Antibody design against a UPF0033 domain-containing protein

The antibody covered a mostly helical surface on a UPF0033 domain-containing protein from Sulfolobales. The site combined nonpolar methionine, phenylalanine, isoleucine and leucine side chains with lysines and acidic residues.

Target sequence: MQVLDLTTEECPIPFMKSFATLIKMKNGEQLEVITSDPKCYDMLLEGAKTLQQKVLDSYKKEGKYYVIFERVENRAEKIESTC

Starting antibody Fv: VH: QVQLVQSGAEVKKPGSSVKVSCKASGGSLRNSYLSWVRQAPGQGLEWMGWIIPSDGFTNYAQKFQGRVIITADESSNTAYMELNSLKSEDTAVYYCAKTPFYDERTGGYTEGAYFEIWGQGTMVTVSS VL: DIVLTQTPLSLPVSLGDQASISCRSSQSVVTSNVNTGLHWYLQKPGQSPKLLIYKVSNRASGVPDRFSGSGSGTDFTLKISRVEAEDLGVYFCSQDYLFLPITFGAGTKLELK

Predicted structure:
């Protein structure tokens, strides 16, 4: 599981970095993202819905926000094969 | 009133590299991300990649992965795009373009790349 | 990547005509909040592109209200209610799909008959 500790980054950087990283990962790989900004936490959750990625867990602990993604490759991202 | 001022035109041989600069004036590259977009003569626009200038994180278009290097120097308020292993089809005008982190008109953080401010363009000619 | 197909590629007009330019995406760019990453630019001869419309229908600063954008799902339209000489040039749609790979349509040249 890859971990991105983005607790020192201002919004929307955690959002931008997280999805740029996640979409390059292989199907089924997991990414943990840590942010200190509740607005970016909300953006991460909404972005996962938009990109149809799984959120395995999301929670707040000790002033930090955690989101655990699972990469889901979909048909729109795959190169069409030749017949 | 931020302006993006790019370095001058360049003529290059195939197989060489080019490095184009993009300096912000009247404002900072901080609180924005910056993209490079190119346009071959008589052709459309092609996105190459973006950088978060404040920390150097990059995202490249798949076509340019391995050939393009985008960097930023926060102290000089300047971003750079380097394209390696040049070919004649790389002849184009290269633009830098910027998107702010926060959209004051909609009152929220920017969730996507719309290029509000563009540099003047830098012609790179690769002659064989 | 999302493919954007613009039609027409060339649009001859007379000044004062209404003009309509279509952009069709290979997949939906509409989010649950109807915030979509579909934008429009105008490039006049010898100039850098300029942002006209962002997020489908929002006019950028200084853009006249004769420009309007609409659409949803995969189909988007830019309309010019009355074409003026300063509107001539090449129009590009683009999409960003939440800061991921950014793509552009091939462009539509708005030109005098």
């Amino acid at each position: 599981m890859q971990v991105l500790d983005l607790t020192t980054e201002e919004c929307p950087i955690p959002f931008m970095k997280s999805f740029a990283t996640l979409i390059k990962m292989k199907n089924g790989e997991q990414l943990e993202v840590i942010t200190s900004d509740p607005k970016c936490y909300d953006m991460l959750l909404e972005g996962a819905k938009t990109l149809q990625q799984k959120v395995l867990d999301s929670y707040k602990k000790e002033g930090k926000y955690y989101v655990i993604f699972e990469r889901v490759e979909n048909r729109a991202e795959k190169i069409e094969s030749t017949c | 009133q931020v302006q993006l001022v790019q370095s001058g035109a360049e003529v290059k041989k195939p197989g060489s590299s080019v490095k184009v600069s993009c300096k912000a004036s009247g404002g900072s590259l901080r609180n924005s991300y910056l993209s490079w977009v190119r346009q071959a003569p008589g052709q459309g626009l092609e996105w190459m990649g973006w950088i978060i200038p404040s920390d150097g994180f990059t995202n490249y278009a798949q076509k340019f992965q391995g050939r393009v290097i985008i960097t930023a120097d926060e102290s000089s308020n300047t971003a750079y795009m380097e394209l390696n292993s040049l070919k004649s089809e790389d002849t184009a005008v290269y633009y830098c373009a910027k998107t702010p982190f926060y959209d004051e008109r909609t009152g929220g953080y920017t969730e996507g790349a719309y290029f509000e401010i563009w540099g003047q363009g830098t012609m790179v000619t690769v002659s064989s | 990547d999302i493919v954007l197909t613009q039609t027409p590629l060339s649009l001859p007009v007379s000044l004062g005509d209404q003009a309509s330019i279509s952009c069709r995406s290979s997949q939906s760019v509409v989010t649950s909040n109807v915030n979509t990453g579909l934008h429009w630019y105008l490039q006049k001869p010898g100039q850098s592109p300029k942002l006209l419309i962002y997020k489908v229908s929002n006019r950028a600063s200084g853009v006249p209200d004769r420009f309007s954008g609409s659409g949803s799902g995969t189909d988007f339209t830019l309309k010019i209610s009355r074409v003026e000489a300063e509107d001539l040039g090449v129009y590009f749609c683009s999409q960003d799909y939440l800061f991921l790979p950014i793509t552009f349509g091939a462009g539509t040249k708005l030109e005098l008959k």

Residues are numbered sequentially along each chain. All structures and binding effects were computed rather than measured, and may be mistaken.

In the starting model, heavy-chain CDR-H2 lay over target I13, M16, K17 and A20, while CDR-H3 reached target C11, P12, K39 and M43. Light-chain CDR-L3 covered target F15, F19, I23, T50 and L51. Each candidate was made from the parent sequence, the best design at that point, and compared with it.

The first replacement, heavy-chain G112L, was predicted to impair binding and was discarded. Neither residue at this CDR-H3 position engaged the target, although light-chain L98 lost its contact with target T50. Glycine may have allowed a loop shape that the bulkier leucine could not adopt.

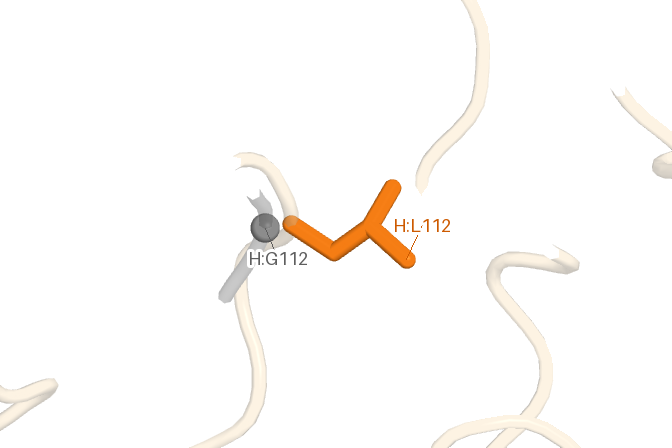
Heavy-chain G112L, with the old residue gray and the new one orange; target residues, blue in close-ups, were too distant to draw. Only one of the repeated predictions is pictured each time, with dashes for its possible hydrogen bonds; some don't hold up in repeat predictions, and the text doesn't count them.

Heavy-chain E116F left predicted binding about the same and was not kept. This CDR-H3 position made no lasting contact with the target in either form, which probably explained its tolerance of an aromatic ring in place of an acid.

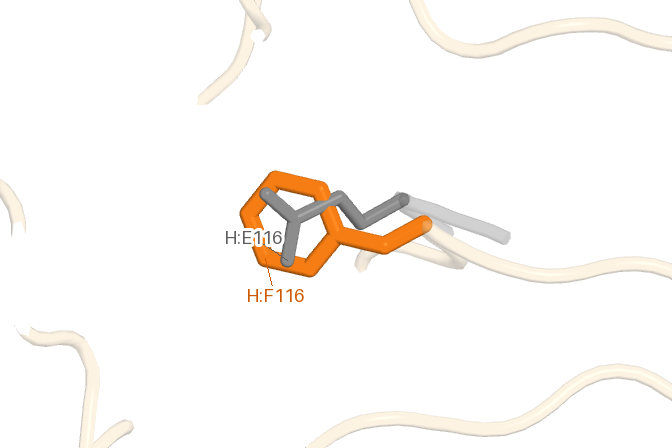
Heavy-chain E116F, with no target residue near enough to show.

Light-chain P101E was predicted to improve binding and entered the parent sequence. The CDR-L3 proline had only grazed target I23, and the glutamate found no steady partner, but neighboring light-chain L100 gained a contact with target A20. Removing the proline's backbone constraint may have let that leucine settle against the helix.

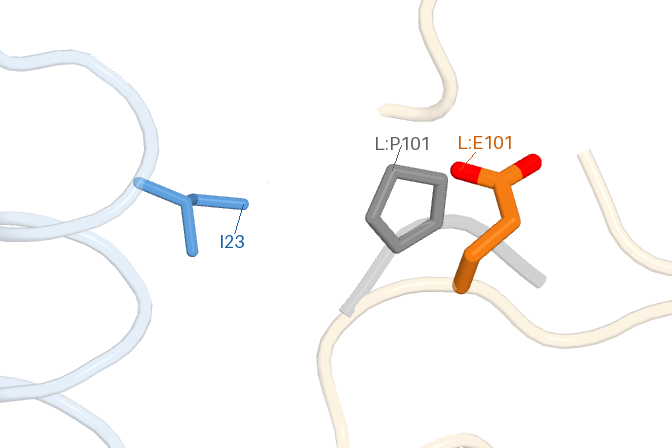
Light-chain P101E beside target I23.

A candidate combining heavy-chain E104K and light-chain N33I was predicted to improve binding, and both replacements were carried forward. Heavy-chain position 104 in CDR-H3 remained out of contact. In CDR-L1, the asparagine had no partner, whereas isoleucine lay against target E46. Light-chain V34 also gained target F15, and light-chain F99 gained target P12. Broader nonpolar packing was a plausible cause, but neither replacement was tested alone.

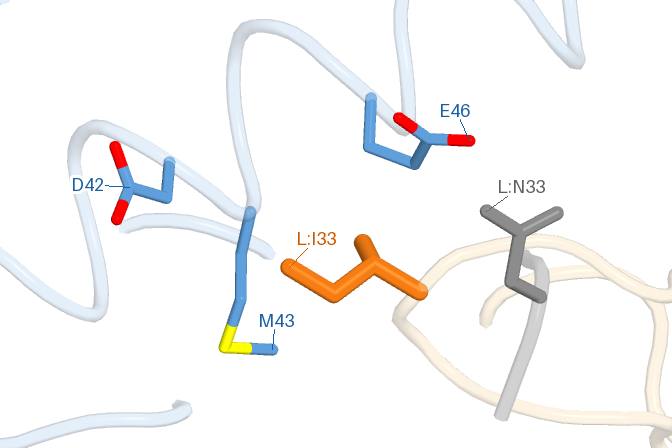
Light-chain N33I near target D42, M43 and E46, with the old antibody overlaid on the new pose.

Together, heavy-chain T58P and light-chain N35G were predicted to impair binding, so the parent sequence stood. Proline skimmed target K24 as threonine had, and light-chain position 35 stayed clear of the target. The contacts did not explain the result: heavy-chain E111 even gained a salt bridge to target K39. Proline restricts a backbone and glycine loosens it, so the cost may have lain in the shape of CDR-H2 or CDR-L1.

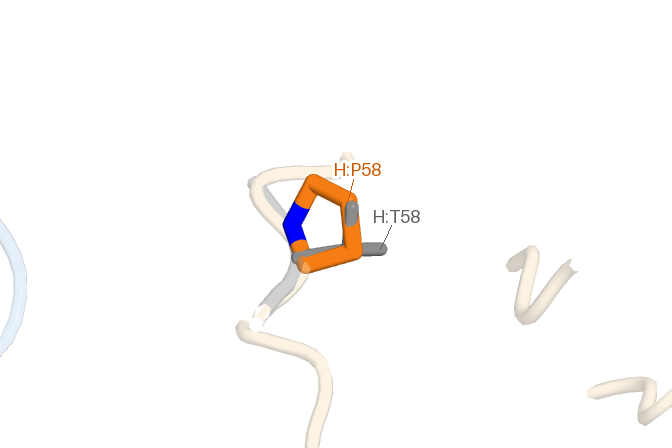
Heavy-chain T58P, with no target residue close enough to draw.

Heavy-chain I52V with heavy-chain E111K was predicted to impair binding and was set aside. In CDR-H2, isoleucine had spanned target I13 and K17, while the shorter valine reached only I13. In CDR-H3, lysine met target M43 more fully than glutamate had. Either the lost packing or the charge reversal in a loop near target K39 could have been responsible.

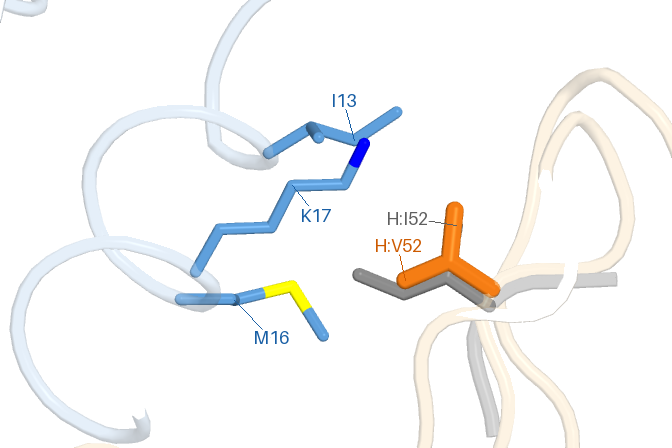
Heavy-chain I52V with target I13, M16 and K17.

The pairing of light-chain S32L and L100Y was predicted to impair binding severely and was rejected. Light-chain L100 had nestled among target F19, A20, I23 and L51, but tyrosine retained only I23. The CDR-L1 replacement removed faint contacts with target E46 and T50, and light-chain V34 and F99 lost target M43 and P12, respectively. A rigid, polar-tipped ring probably fitted the nonpolar patch poorly, though its share of the loss was not isolated.

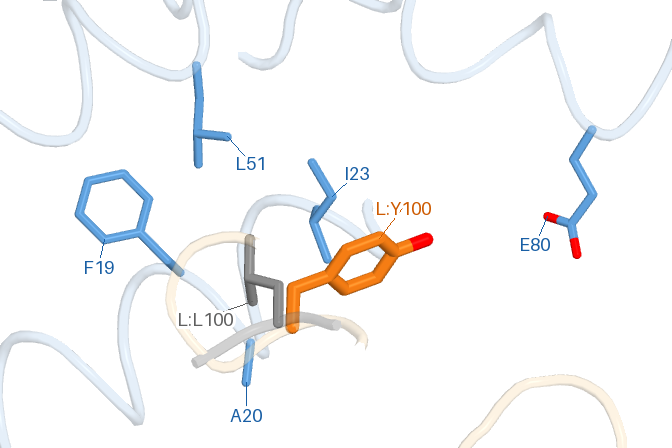
Light-chain L100Y among target F19, A20, I23 and L51.

Heavy-chain W50I and F57Y, both in CDR-H2, were together predicted to impair binding greatly and were dropped. Tryptophan had covered target M16 and A20, whereas isoleucine scarcely reached M16. Tyrosine kept the phenylalanine's contact with target K17 but exchanged A20 for M16. The antibody shifted on the target, and light-chain V34 and F99 lost contacts too. The original aromatic pair therefore seemed to help position the whole Fv.

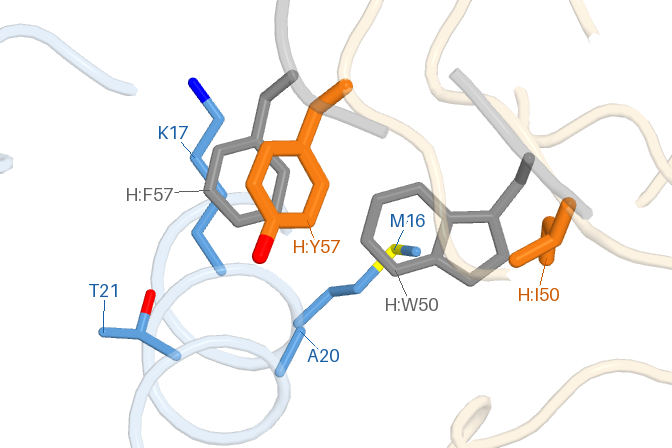
Heavy-chain W50I and F57Y facing target M16, K17, A20 and T21.

Little change in binding was predicted for light-chain Y97W with light-chain L100I, and neither was retained. Tryptophan rested against target L51 just as tyrosine had. Isoleucine lost target A20 but preserved F19, I23 and L51, while light-chain V34 lost target M43. CDR-L3 apparently kept enough of its nonpolar packing.

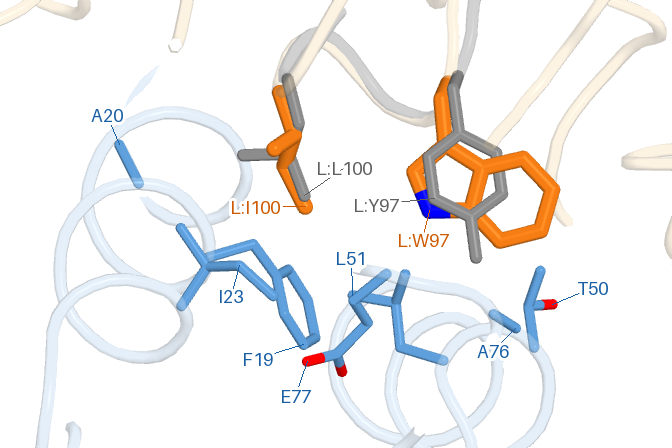
Light-chain Y97W and L100I near target F19, A20, I23, T50 and L51.

The candidate carrying heavy-chain Y109V and light-chain Y97N was predicted to impair binding and went no further. In CDR-H3, tyrosine had contacted target C11 and K39, whereas valine contacted C11 and P12. In CDR-L3, asparagine only brushed target L51, and light-chain F99 lost target P12. Both replacements removed a large ring, and either loss of reach could have mattered.

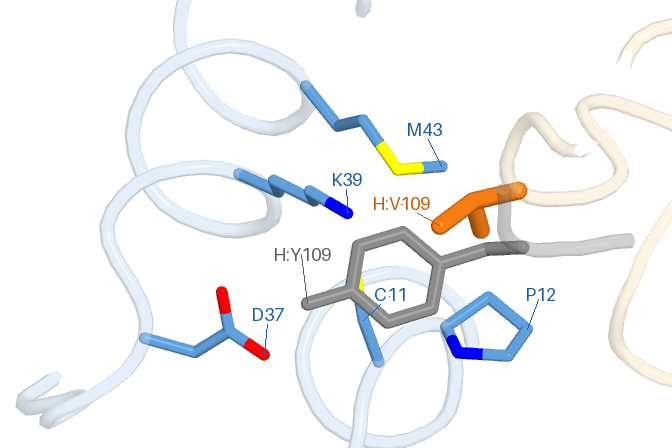
Heavy-chain Y109V with target C11, P12, D37, K39 and M43.

On its own, light-chain L100I was predicted to leave binding essentially unchanged, so leucine stayed. Isoleucine again held target F19, I23 and L51 without A20. The A20 contact thus appeared dispensable, which cast doubt on it as the sole reason for the earlier gain from light-chain P101E.

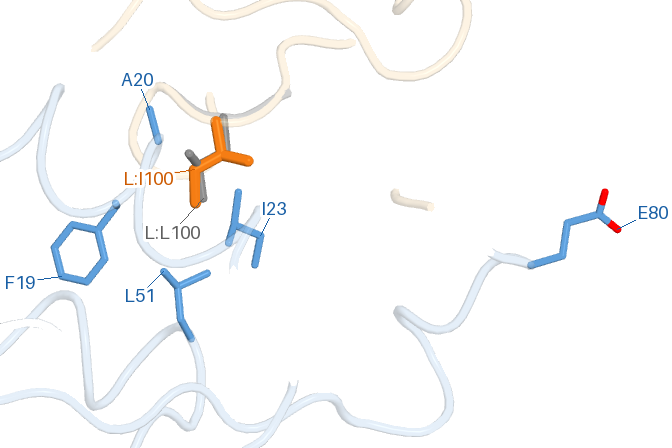
Light-chain L100I among target F19, A20, I23 and L51.

Introducing heavy-chain I52F and Y109I was predicted to impair binding, and the parent sequence was kept. Phenylalanine preserved contacts with target I13 and K17 and added M16, but the new isoleucine reached neither target C11 nor K39. This again suggested a need for the long CDR-H3 tyrosine, although crowding by the phenylalanine could not be excluded.

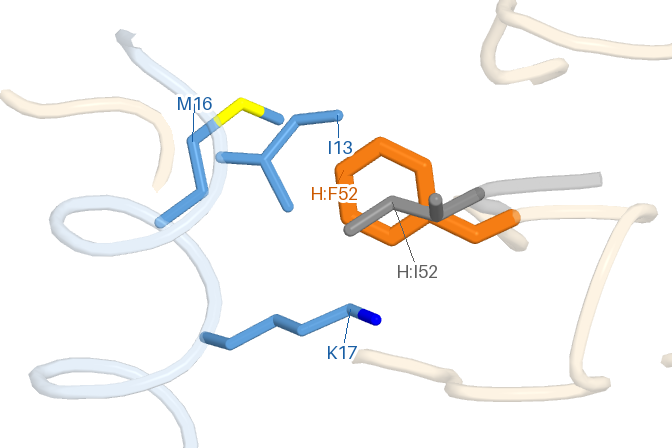
Heavy-chain I52F beside target I13, M16 and K17.

Heavy-chain D55Q plus light-chain I33M was predicted to impair binding and was not adopted. Aspartate had formed a salt bridge with target K17 while lying near the like-charged target E9. Glutamine hydrogen-bonded to both, relieving the repulsion but giving up the ion pair. Methionine kept target E46 and added F15 and M43, but light-chain V34 lost those same additions, and heavy-chain I52 lost target K17. The new contacts may have been a poor exchange for the old.

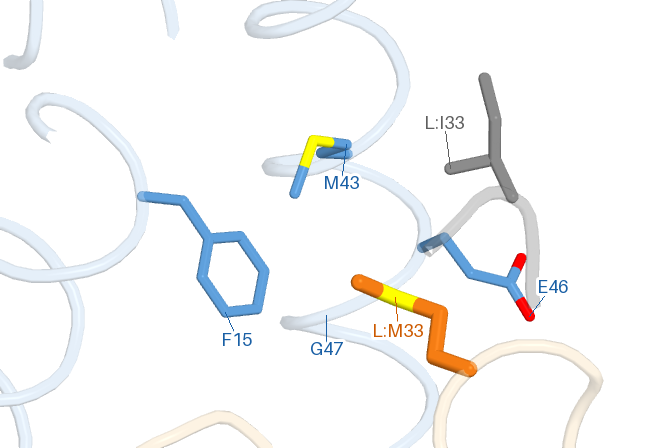
Light-chain I33M near target F15, M43, E46 and G47, with the old antibody overlaid on the new pose.

With light-chain Y97L and E101T, predicted binding held about level, and the parent sequence remained. Leucine maintained the contact with target L51, suggesting that a ring was unnecessary there. Threonine, like glutamate, did not engage the target, so the benefit of light-chain P101E may have come more from losing proline than from gaining charge.

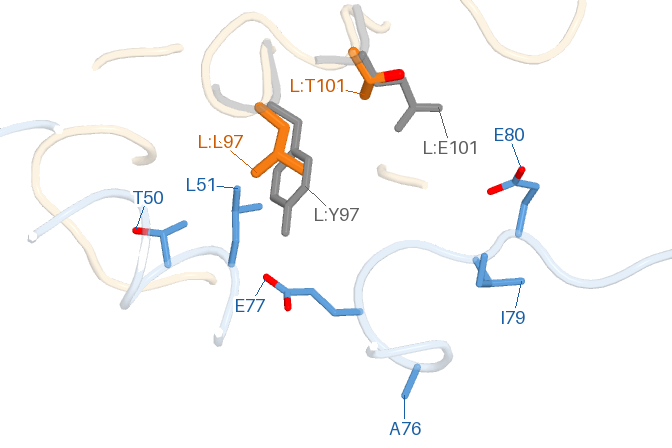
Light-chain Y97L and E101T near target T50, L51, A76, E77, I79 and E80.

Heavy-chain T110S with light-chain F99Y had no appreciable predicted effect on binding and was not carried forward. Serine, like threonine, made only glancing contact with target P12 from CDR-H3. Tyrosine preserved the CDR-L3 ring's contacts with target P12, F15 and M16, apparently with room for its hydroxyl.

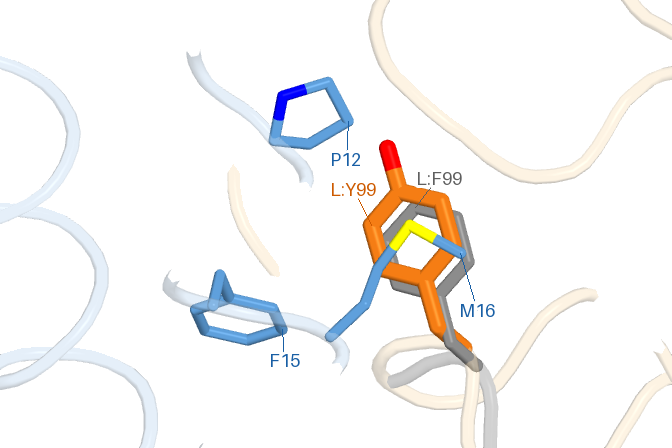
Light-chain F99Y against target P12, F15 and M16.

The best design overall carried heavy-chain E104K and light-chain N33I and P101E. These were together predicted to improve binding greatly over the start, and the interface was modelled with confidence.

Final sequence: VH: QVQLVQSGAEVKKPGSSVKVSCKASGGSLRNSYLSWVRQAPGQGLEWMGWIIPSDGFTNYAQKFQGRVIITADESSNTAYMELNSLKSEDTAVYYCAKTPFYDKRTGGYTEGAYFEIWGQGTMVTVSS VL: DIVLTQTPLSLPVSLGDQASISCRSSQSVVTSIVNTGLHWYLQKPGQSPKLLIYKVSNRASGVPDRFSGSGSGTDFTLKISRVEAEDLGVYFCSQDYLFLEITFGAGTKLELK

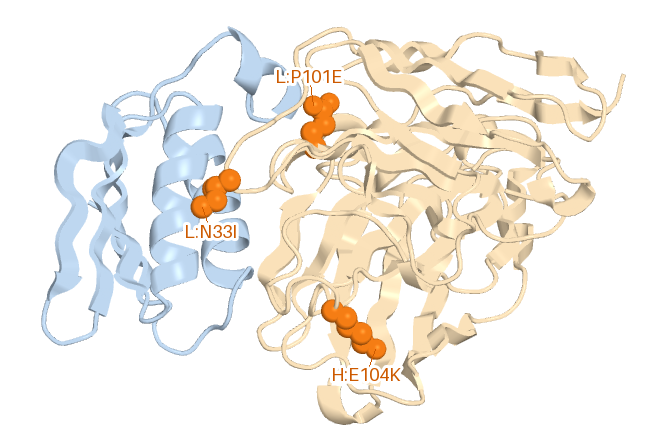
The whole final complex, with the target pale blue, the antibody pale orange and the side chains that differ from the start as orange spheres.

The predictions favored broad nonpolar coverage of this target. On the heavy chain, that meant aromatic Y33, W50 and F57 over target M16, K17 and A20, with heavy-chain I52 against target I13 and K17. Acidic heavy-chain D55 paired with target K17, and the long heavy-chain Y109 reached target C11 and K39. On the light chain, the favored pattern was aliphatic I33 and V34 near target F15, M43 and E46, a sizeable hydrophobic residue at light-chain 97 against target L51, and an aromatic ring at light-chain 99. Light-chain L98, never varied, covered target F15, T50 and L51. Leucine or isoleucine at light-chain 100 suited target F19, I23 and L51, with glutamate or threonine rather than proline following it.

The predictions disfavored shrinking the heavy-chain rings at 50 and 109, resizing heavy-chain I52, neutralizing heavy-chain D55, and placing asparagine at light-chain 97 or tyrosine at light-chain 100. Those lessons came from paired replacements and so remained tentative. Leucine at heavy-chain 112 was disfavored on its own, a reminder that loop residues could affect predicted binding without touching the target.